Researcher: The surface in question is a patch of strands and adjoining loops on competence protein ComGF from Enterococcus canis, covered by an 88-residue helical minibinder.

The target sequence, possibly one domain of the protein, is: MAASLLFISGFVKQIPTIRQQLDGNRQQEWHAFLHQLDHETSGWEYALNSSAILMFKKGSSILKIERYGDVIRKRVNNLGHQPLLTKVYNSKFSLQGSAIKIWVQFESGEEYETWWFPHEKATR

The binder starts as: DEEEDEDEVRKEIINIIKIAIDSVKRNVRYRIRNKKKNGKKEADEDSKKHKKMFRRLKKYEPLFEKADDEDEFDKSILEVIDIMSEAQ

The two are predicted to dock like this:
Amino acid sequence: MAASLLFISGFVKQIPTIRQQLDGNRQQEWHAFLHQLDHETSGWEYALNSSAILMFKKGSSILKIERYGDVIRKRVNNLGHQPLLTKVYNSKFSLQGSAIKIWVQFESGEEYETWWFPHEKATR
Amino acid sequence: DEEEDEDEVRKEIINIIKIAIDSVKRNVRYRIRNKKKNGKKEADEDSKKHKKMFRRLKKYEPLFEKADDEDEFDKSILEVIDIMSEAQ
Repeated sequence: MAASLLFISGFVKQIPTIRQQLDGNRQQEWHAFLHQLDHETSGWEYALNSSAILMFKKGSSILKIERYGDVIRKRVNNLGHQPLLTKVYNSKFSLQGSAIKIWVQFESGEEYETWWFPHEKATR
Repeated sequence: DEEEDEDEVRKEIINIIKIAIDSVKRNVRYRIRNKKKNGKKEADEDSKKHKKMFRRLKKYEPLFEKADDEDEFDKSILEVIDIMSEAQ
């Protein structure tokens, strides 16, 4: 009887920790975003970025990965609304050399950043 | 405030493009100056080629600020990027 009560009490105390680990601290959403970003921009040529927009071209078409409210979304020719990342509190795209530093702060307060490489042109 | 957000983003993009245009102009001028050290004839030909490019860039600079239509703005950006890619 006493061992069962101690086990139940220990299990209840572990639930928040297990939930924290399973939630992945927004890390799963971050990795999914980066994978989706690679996929959606595949075949597009990087054009430029601002702090809020990554801009790509393919022929006469334009693809934007942009901050809009609490999401980062994809649009093509300024049409559509395809959220790639949600619960975004703040974000910034910064070009540094041939890479773009992507920084995101979620509404949870968690921050993630990576160096992301758009399609490289053979310029050498 | 959606309009305000678009205005701030547009202003930032215009500034980035102007900085990029200036950078391309400096790189071309430096390259032509270096060619003059090695031969004036080759430098003169390169200078003539790039005068046409700079004239095209000058045409698009005011279009960014005057574009009311987001598609027109974006197309102007594409043209400037294509012209700058030709210079590099």

How do they meet?

Modeller: Every structure and outcome here is computed, and none is measured. The binder's third helix crosses the target's hydrophobic A47, M55 and I62, and its acidic side chains meet target K57, K64 and N78. The first helix covers target S50, S51 and I53. Each trial is compared with the reference, the best design up to that point.

Researcher: What do the binder mutations K35Q and S85A do?

Modeller: Predicted affinity is essentially unchanged, so the starting design remains the reference. K35Q removes a charge from the first helix and S85A a hydroxyl from the third, but neither position has a lasting target contact before or after.

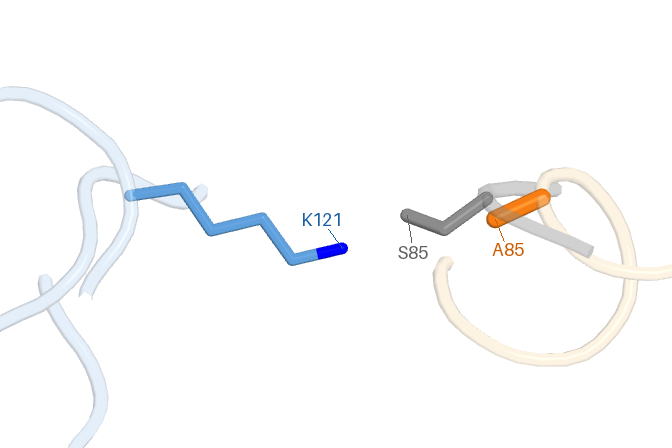
Binder mutation S85A is shown with the old side chain in gray, the new one in orange and target K121 in blue. Dashes in these pictures mark polar contacts in a single prediction; only those that persist from model to model count as bonds in the text.

Researcher: And S85A paired with S23R?

Modeller: The modelled interface improves, and both mutations enter the reference. Binder L78 gains packing against target M55, yet neither position 23, in the first helix, nor position 85 steadily touches the target in either form. The previous trial hints that the arginine matters, but it is not isolated, and the contacts offer no direct explanation.

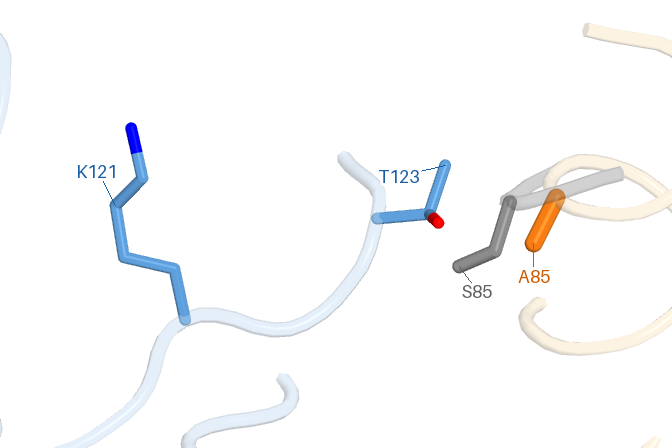
Binder mutation S85A appears with target K121 and T123.

Researcher: What comes of I16N with M84I?

Modeller: Predicted affinity rises, and this pair is carried forward too. In the first helix, I16 rests against target S50, whereas N16 hydrogen-bonds to the backbone of target N49. In the third, I84 packs against target T123, where methionine has no regular partner. Binder I13 also gains target S50 and M55, and binder I81 gains target K57, while binder D74 and L78 lose M55. A short amide plausibly suits an exposed backbone, but either mutation could be responsible.

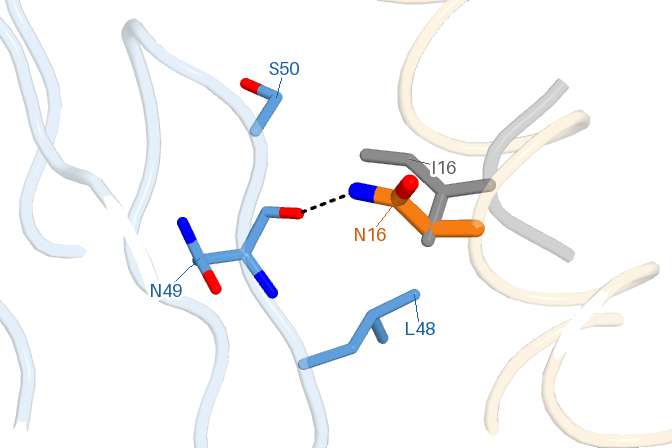
Binder mutation I16N is shown beside target L48, N49 and S50.

Researcher: How about L78M and Q88M?

Modeller: The modelled interface deteriorates, so neither is kept. In the third helix, L78 lies against target K57 and S60, while M78 reaches A47, M55, K57 and I62. At the binder's tail, Q88 packs against target T123 and R124 and hydrogen-bonds to the R124 backbone, all of which M88 gives up. Binder I13 and I84 lose their packing too. These losses may outweigh methionine's wider reach at 78, though the two mutations cannot be separated.

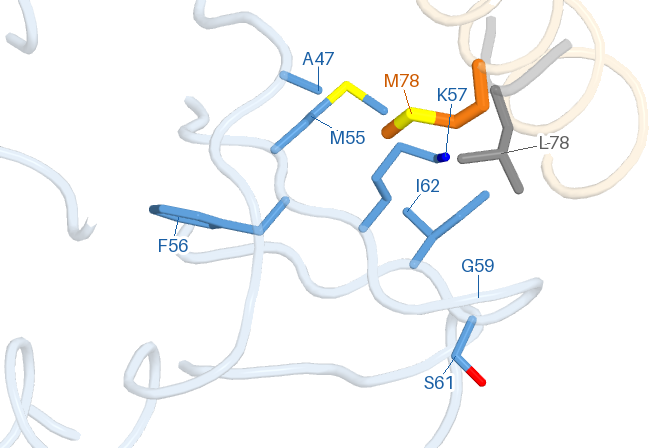
Binder mutation L78M is drawn among target residues including A47, M55, K57 and I62.

Researcher: What if N16Q and D71E each lengthen a side chain?

Modeller: Predicted affinity falls sharply, and the binder can no longer be placed reliably. In the reference, N16 bonds to the target's N49 backbone and D71, in the third helix, to target N78. An extra methylene could misalign either hydrogen bond, but that is only an inference.

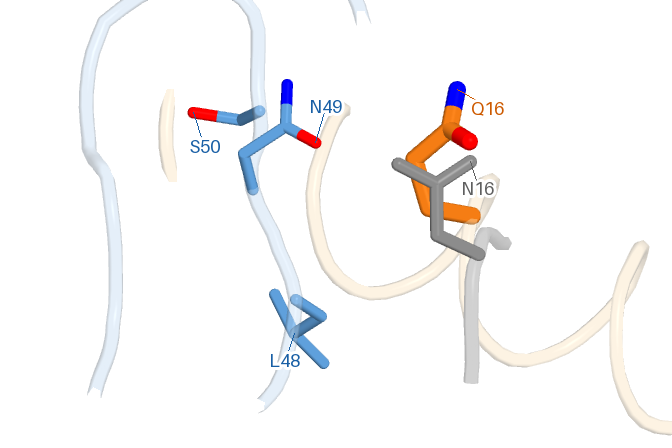
Binder mutation N16Q appears with target L48, N49 and S50.

Researcher: What does K40D do alone?

Modeller: It is expected to reduce affinity greatly. Position 40, in the second helix, has no stable target contact with either side chain, yet binder I13 loses target S50 and M55, and binder I84 loses target T123. Reversing the charge, with a residue less suited to helices, might disturb the binder's own fold. The contacts do not establish the cause.

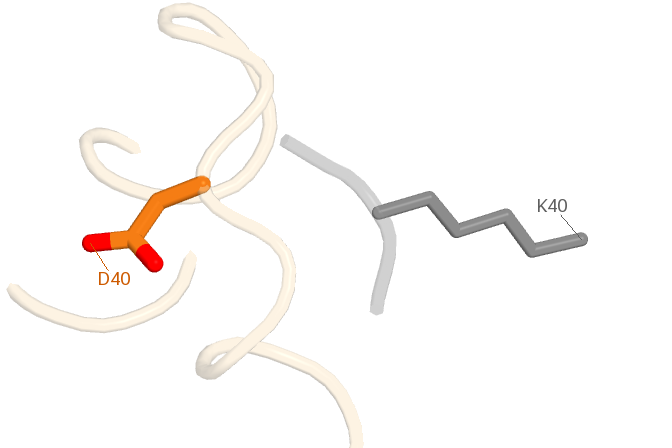
Binder mutation K40D is shown with the old binder laid onto the new pose and no target residue near enough to draw.

Researcher: And Q88V?

Modeller: The modelled interface deteriorates badly, leaving no trustworthy pose. Valine's short, nonpolar side chain cannot offer glutamine's reach or hydrogen bonding at target T123 and R124. Since this mutation stands alone, it suggests that the binder's tail helps anchor the complex, which also fits the trial containing Q88M.

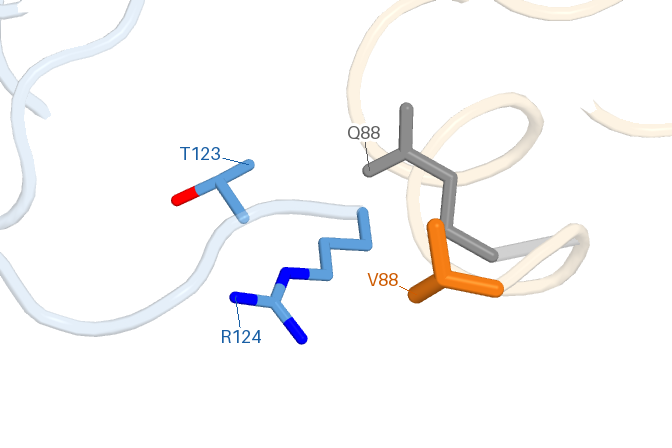
Binder mutation Q88V is drawn beside target T123 and R124.

Researcher: How does V9Y with D71S fare?

Modeller: There is a steep fall in predicted affinity, and the binder's position becomes uncertain. In the reference, V9 of the first helix sits against target I53, and D71 bonds to target N78. Tyrosine may be too bulky for the former contact, or serine too short for the latter.

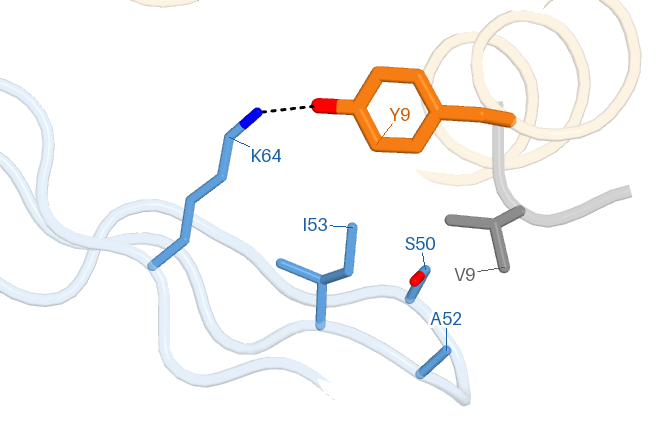
Binder mutation V9Y is shown with target S50, A52, I53 and K64.

Researcher: What about E12K together with N16F?

Modeller: That pair is expected to reduce affinity severely, and no dependable complex emerges. E12, in the binder's first helix, packs against target S50 and hydrogen-bonds to both the side chain and backbone of S51. Lysine cannot accept hydrogen bonds as glutamate does, and phenylalanine has no polar group for the target's N49 backbone. Either change could unseat this helix.

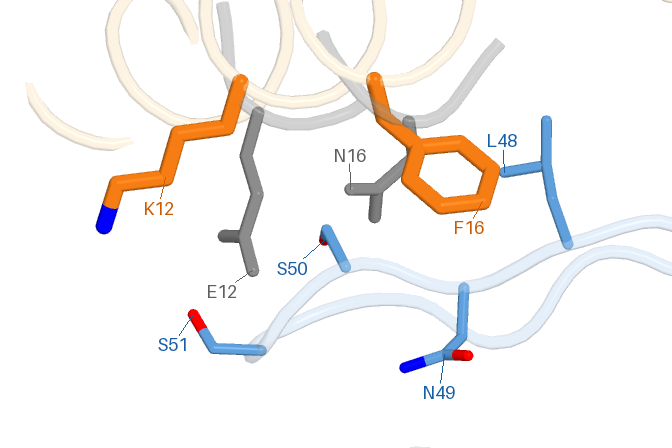
Binder mutations E12K and N16F appear with target L48, N49, S50 and S51.

Researcher: Suppose the mutations are E2R and E12A?

Modeller: Again predicted affinity falls a long way, with no credible placement. Binder E2, early in the first helix, has no persistent target contact, while alanine at 12 removes the carboxylate that engages target S51. That makes E12A the likelier cause, although K40D shows that a residue without contacts can matter.

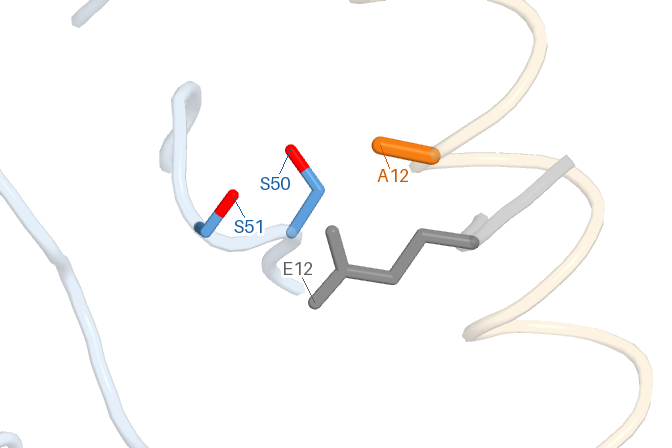
Binder mutation E12A is shown next to target S50 and S51.

Researcher: What happens with L78E and A85N?

Modeller: The modelled interface deteriorates markedly, and the pose is unresolved. L78E puts a charge where leucine packs against target K57 and S60. Glutamate could in principle pair with that lysine, but leucine may be more useful against its hydrocarbon stem. A85 only grazes target A122 and T123, and a larger asparagine might crowd them, so the blame is unclear.

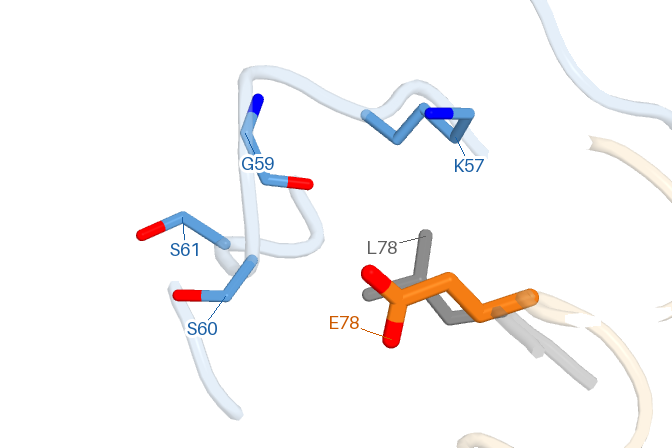
Binder mutation L78E is drawn with target K57, G59, S60 and S61.

Researcher: And N16K by itself?

Modeller: Predicted affinity falls, so asparagine stays. Lysine still hydrogen-bonds to the target's N49 backbone, but binder I13, I81 and I84 lose their packing against target M55, K57 and T123, respectively. Making that bond is apparently not enough. A longer, charged side chain may satisfy it while shifting the binder away from other contacts.

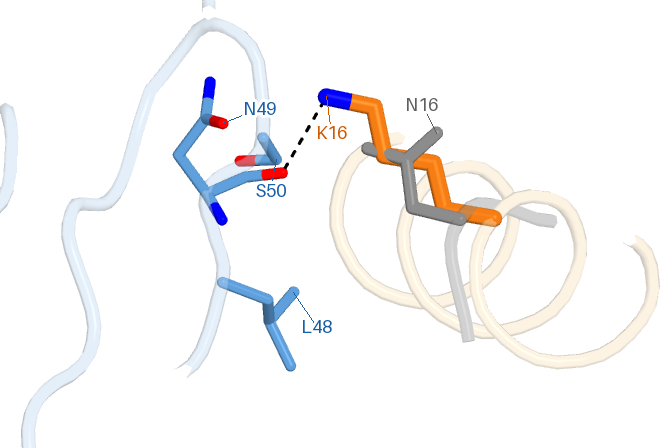
Binder mutation N16K appears beside target L48, N49 and S50.

Researcher: How do V9A and E12D turn out?

Modeller: They are expected to reduce affinity drastically, and the binder finds no settled position. Both shorten a side chain in the first helix. Alanine may fall short of target I53, and aspartate, despite keeping the negative charge, may not reach target S51. Every trial that alters position 9 or 12 so far fares poorly, which suggests a need for a precise fit, though each includes a second mutation.

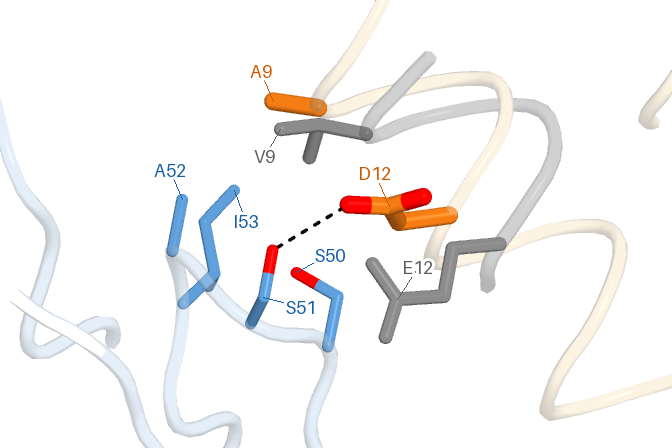
Binder mutations E12D and V9A are shown with target S50, S51, A52 and I53.

Researcher: What does I77F do?

Modeller: It is expected to enhance affinity, and it joins the reference. Isoleucine at this third-helix position only brushes target L48 and M55, whereas phenylalanine packs against A47, L48, M55 and I62. Binder N16 also gains target L48, although binder I13 loses target S50. The aromatic ring seems to fill a hydrophobic patch on the strands that isoleucine leaves partly uncovered.

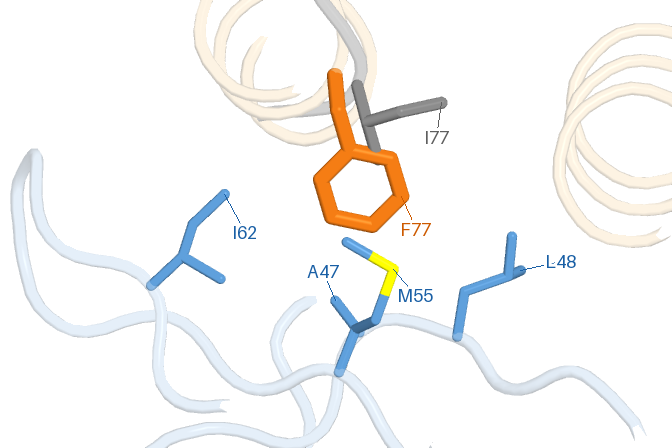
Binder mutation I77F is drawn among target A47, L48, M55 and I62.

Researcher: What about K35Q with H50V?

Modeller: Predicted affinity holds about level, and the reference stays as it is. Binder positions 35 and 50, in the first and second helices, make no sustained contact with the target before or after, so the interface plausibly has little to gain or lose.

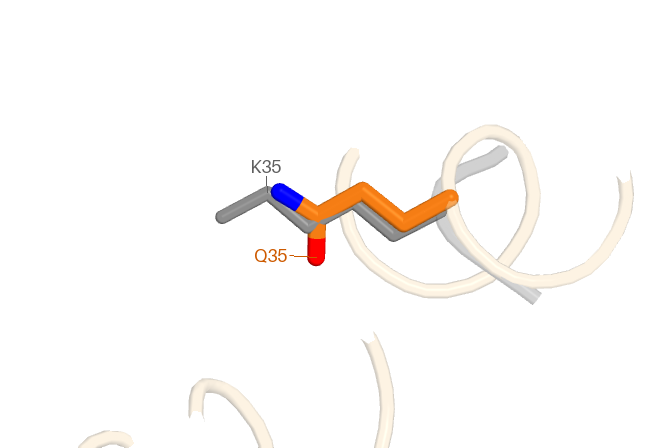
Binder mutation K35Q is shown with no target residue close enough to draw.

Researcher: And F77H?

Modeller: The modelled interface deteriorates severely, with no reliable pose, so phenylalanine stays. Histidine is also a flat ring, but it is smaller and polar, and its nitrogens would find few partners among the side chains of target A47, L48, M55 and I62. Together with isoleucine's lesser showing, this suggests that the site needs both bulk and hydrophobicity.

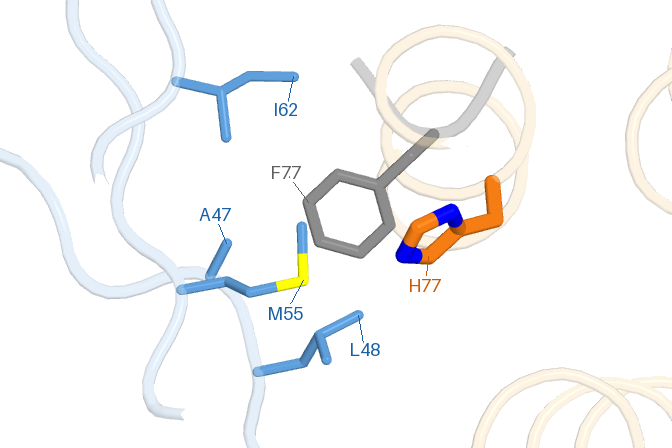
Binder mutation F77H appears with target A47, L48, M55 and I62.

Researcher: What comes of A20L?

Modeller: Predicted affinity is much the same, and the mutation is not kept. Alanine at this first-helix position has no regular target contact, while leucine just skims target L48 and T123, and binder I17 gains packing against L48. These additions may be too peripheral to matter.

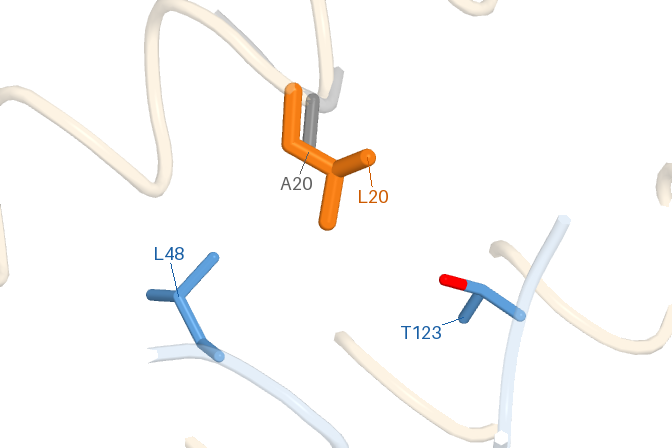
Binder mutation A20L is shown beside target L48 and T123.

Researcher: Which design is best overall?

Modeller: The one carrying I16N, S23R, I77F, M84I and S85A. Its predicted affinity is far above that of the start, and its interface is modelled with confidence.

Its sequence is: DEEEDEDEVRKEIINNIKIAIDRVKRNVRYRIRNKKKNGKKEADEDSKKHKKMFRRLKKYEPLFEKADDEDEFDKSFLEVIDIIAEAQ

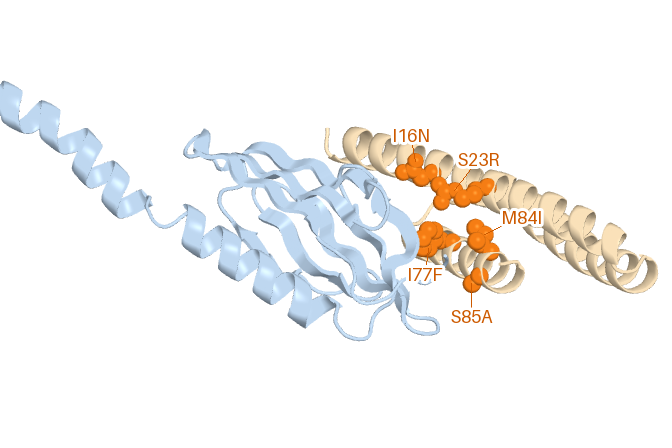
The whole final complex is shown with the target in pale blue, the binder in pale orange and the side chains that differ from the start as orange spheres.

Researcher: So what does this target want from a binder?

Modeller: The predictions favor a large, nonpolar ring at binder position 77, over target A47, L48, M55 and I62, with aliphatic side chains at 13, 78 and 81 around it. Acidic residues border this patch: binder E70 and D74 pair with target K64, D82 pairs with target K57, and D71 and D74 hydrogen-bond to target N78. Of these acids only D71 is varied, and never alone.

On the first helix they favor valine at 9 against target I53, glutamate at 12 for target S51, and a short, neutral amide at 16 for the target's N49 backbone. At the other end, they favor isoleucine at 84 against target T123 and glutamine at 88 for the backbone of target R124.

Single mutations argue against histidine at 77, lysine at 16, valine at 88 and aspartate at 40, even though that position lies outside the interface. Less conclusively, because the evidence comes from pairs, the predictions also discourage a charge at 78 and any change of side-chain length at 9, 12 or 71.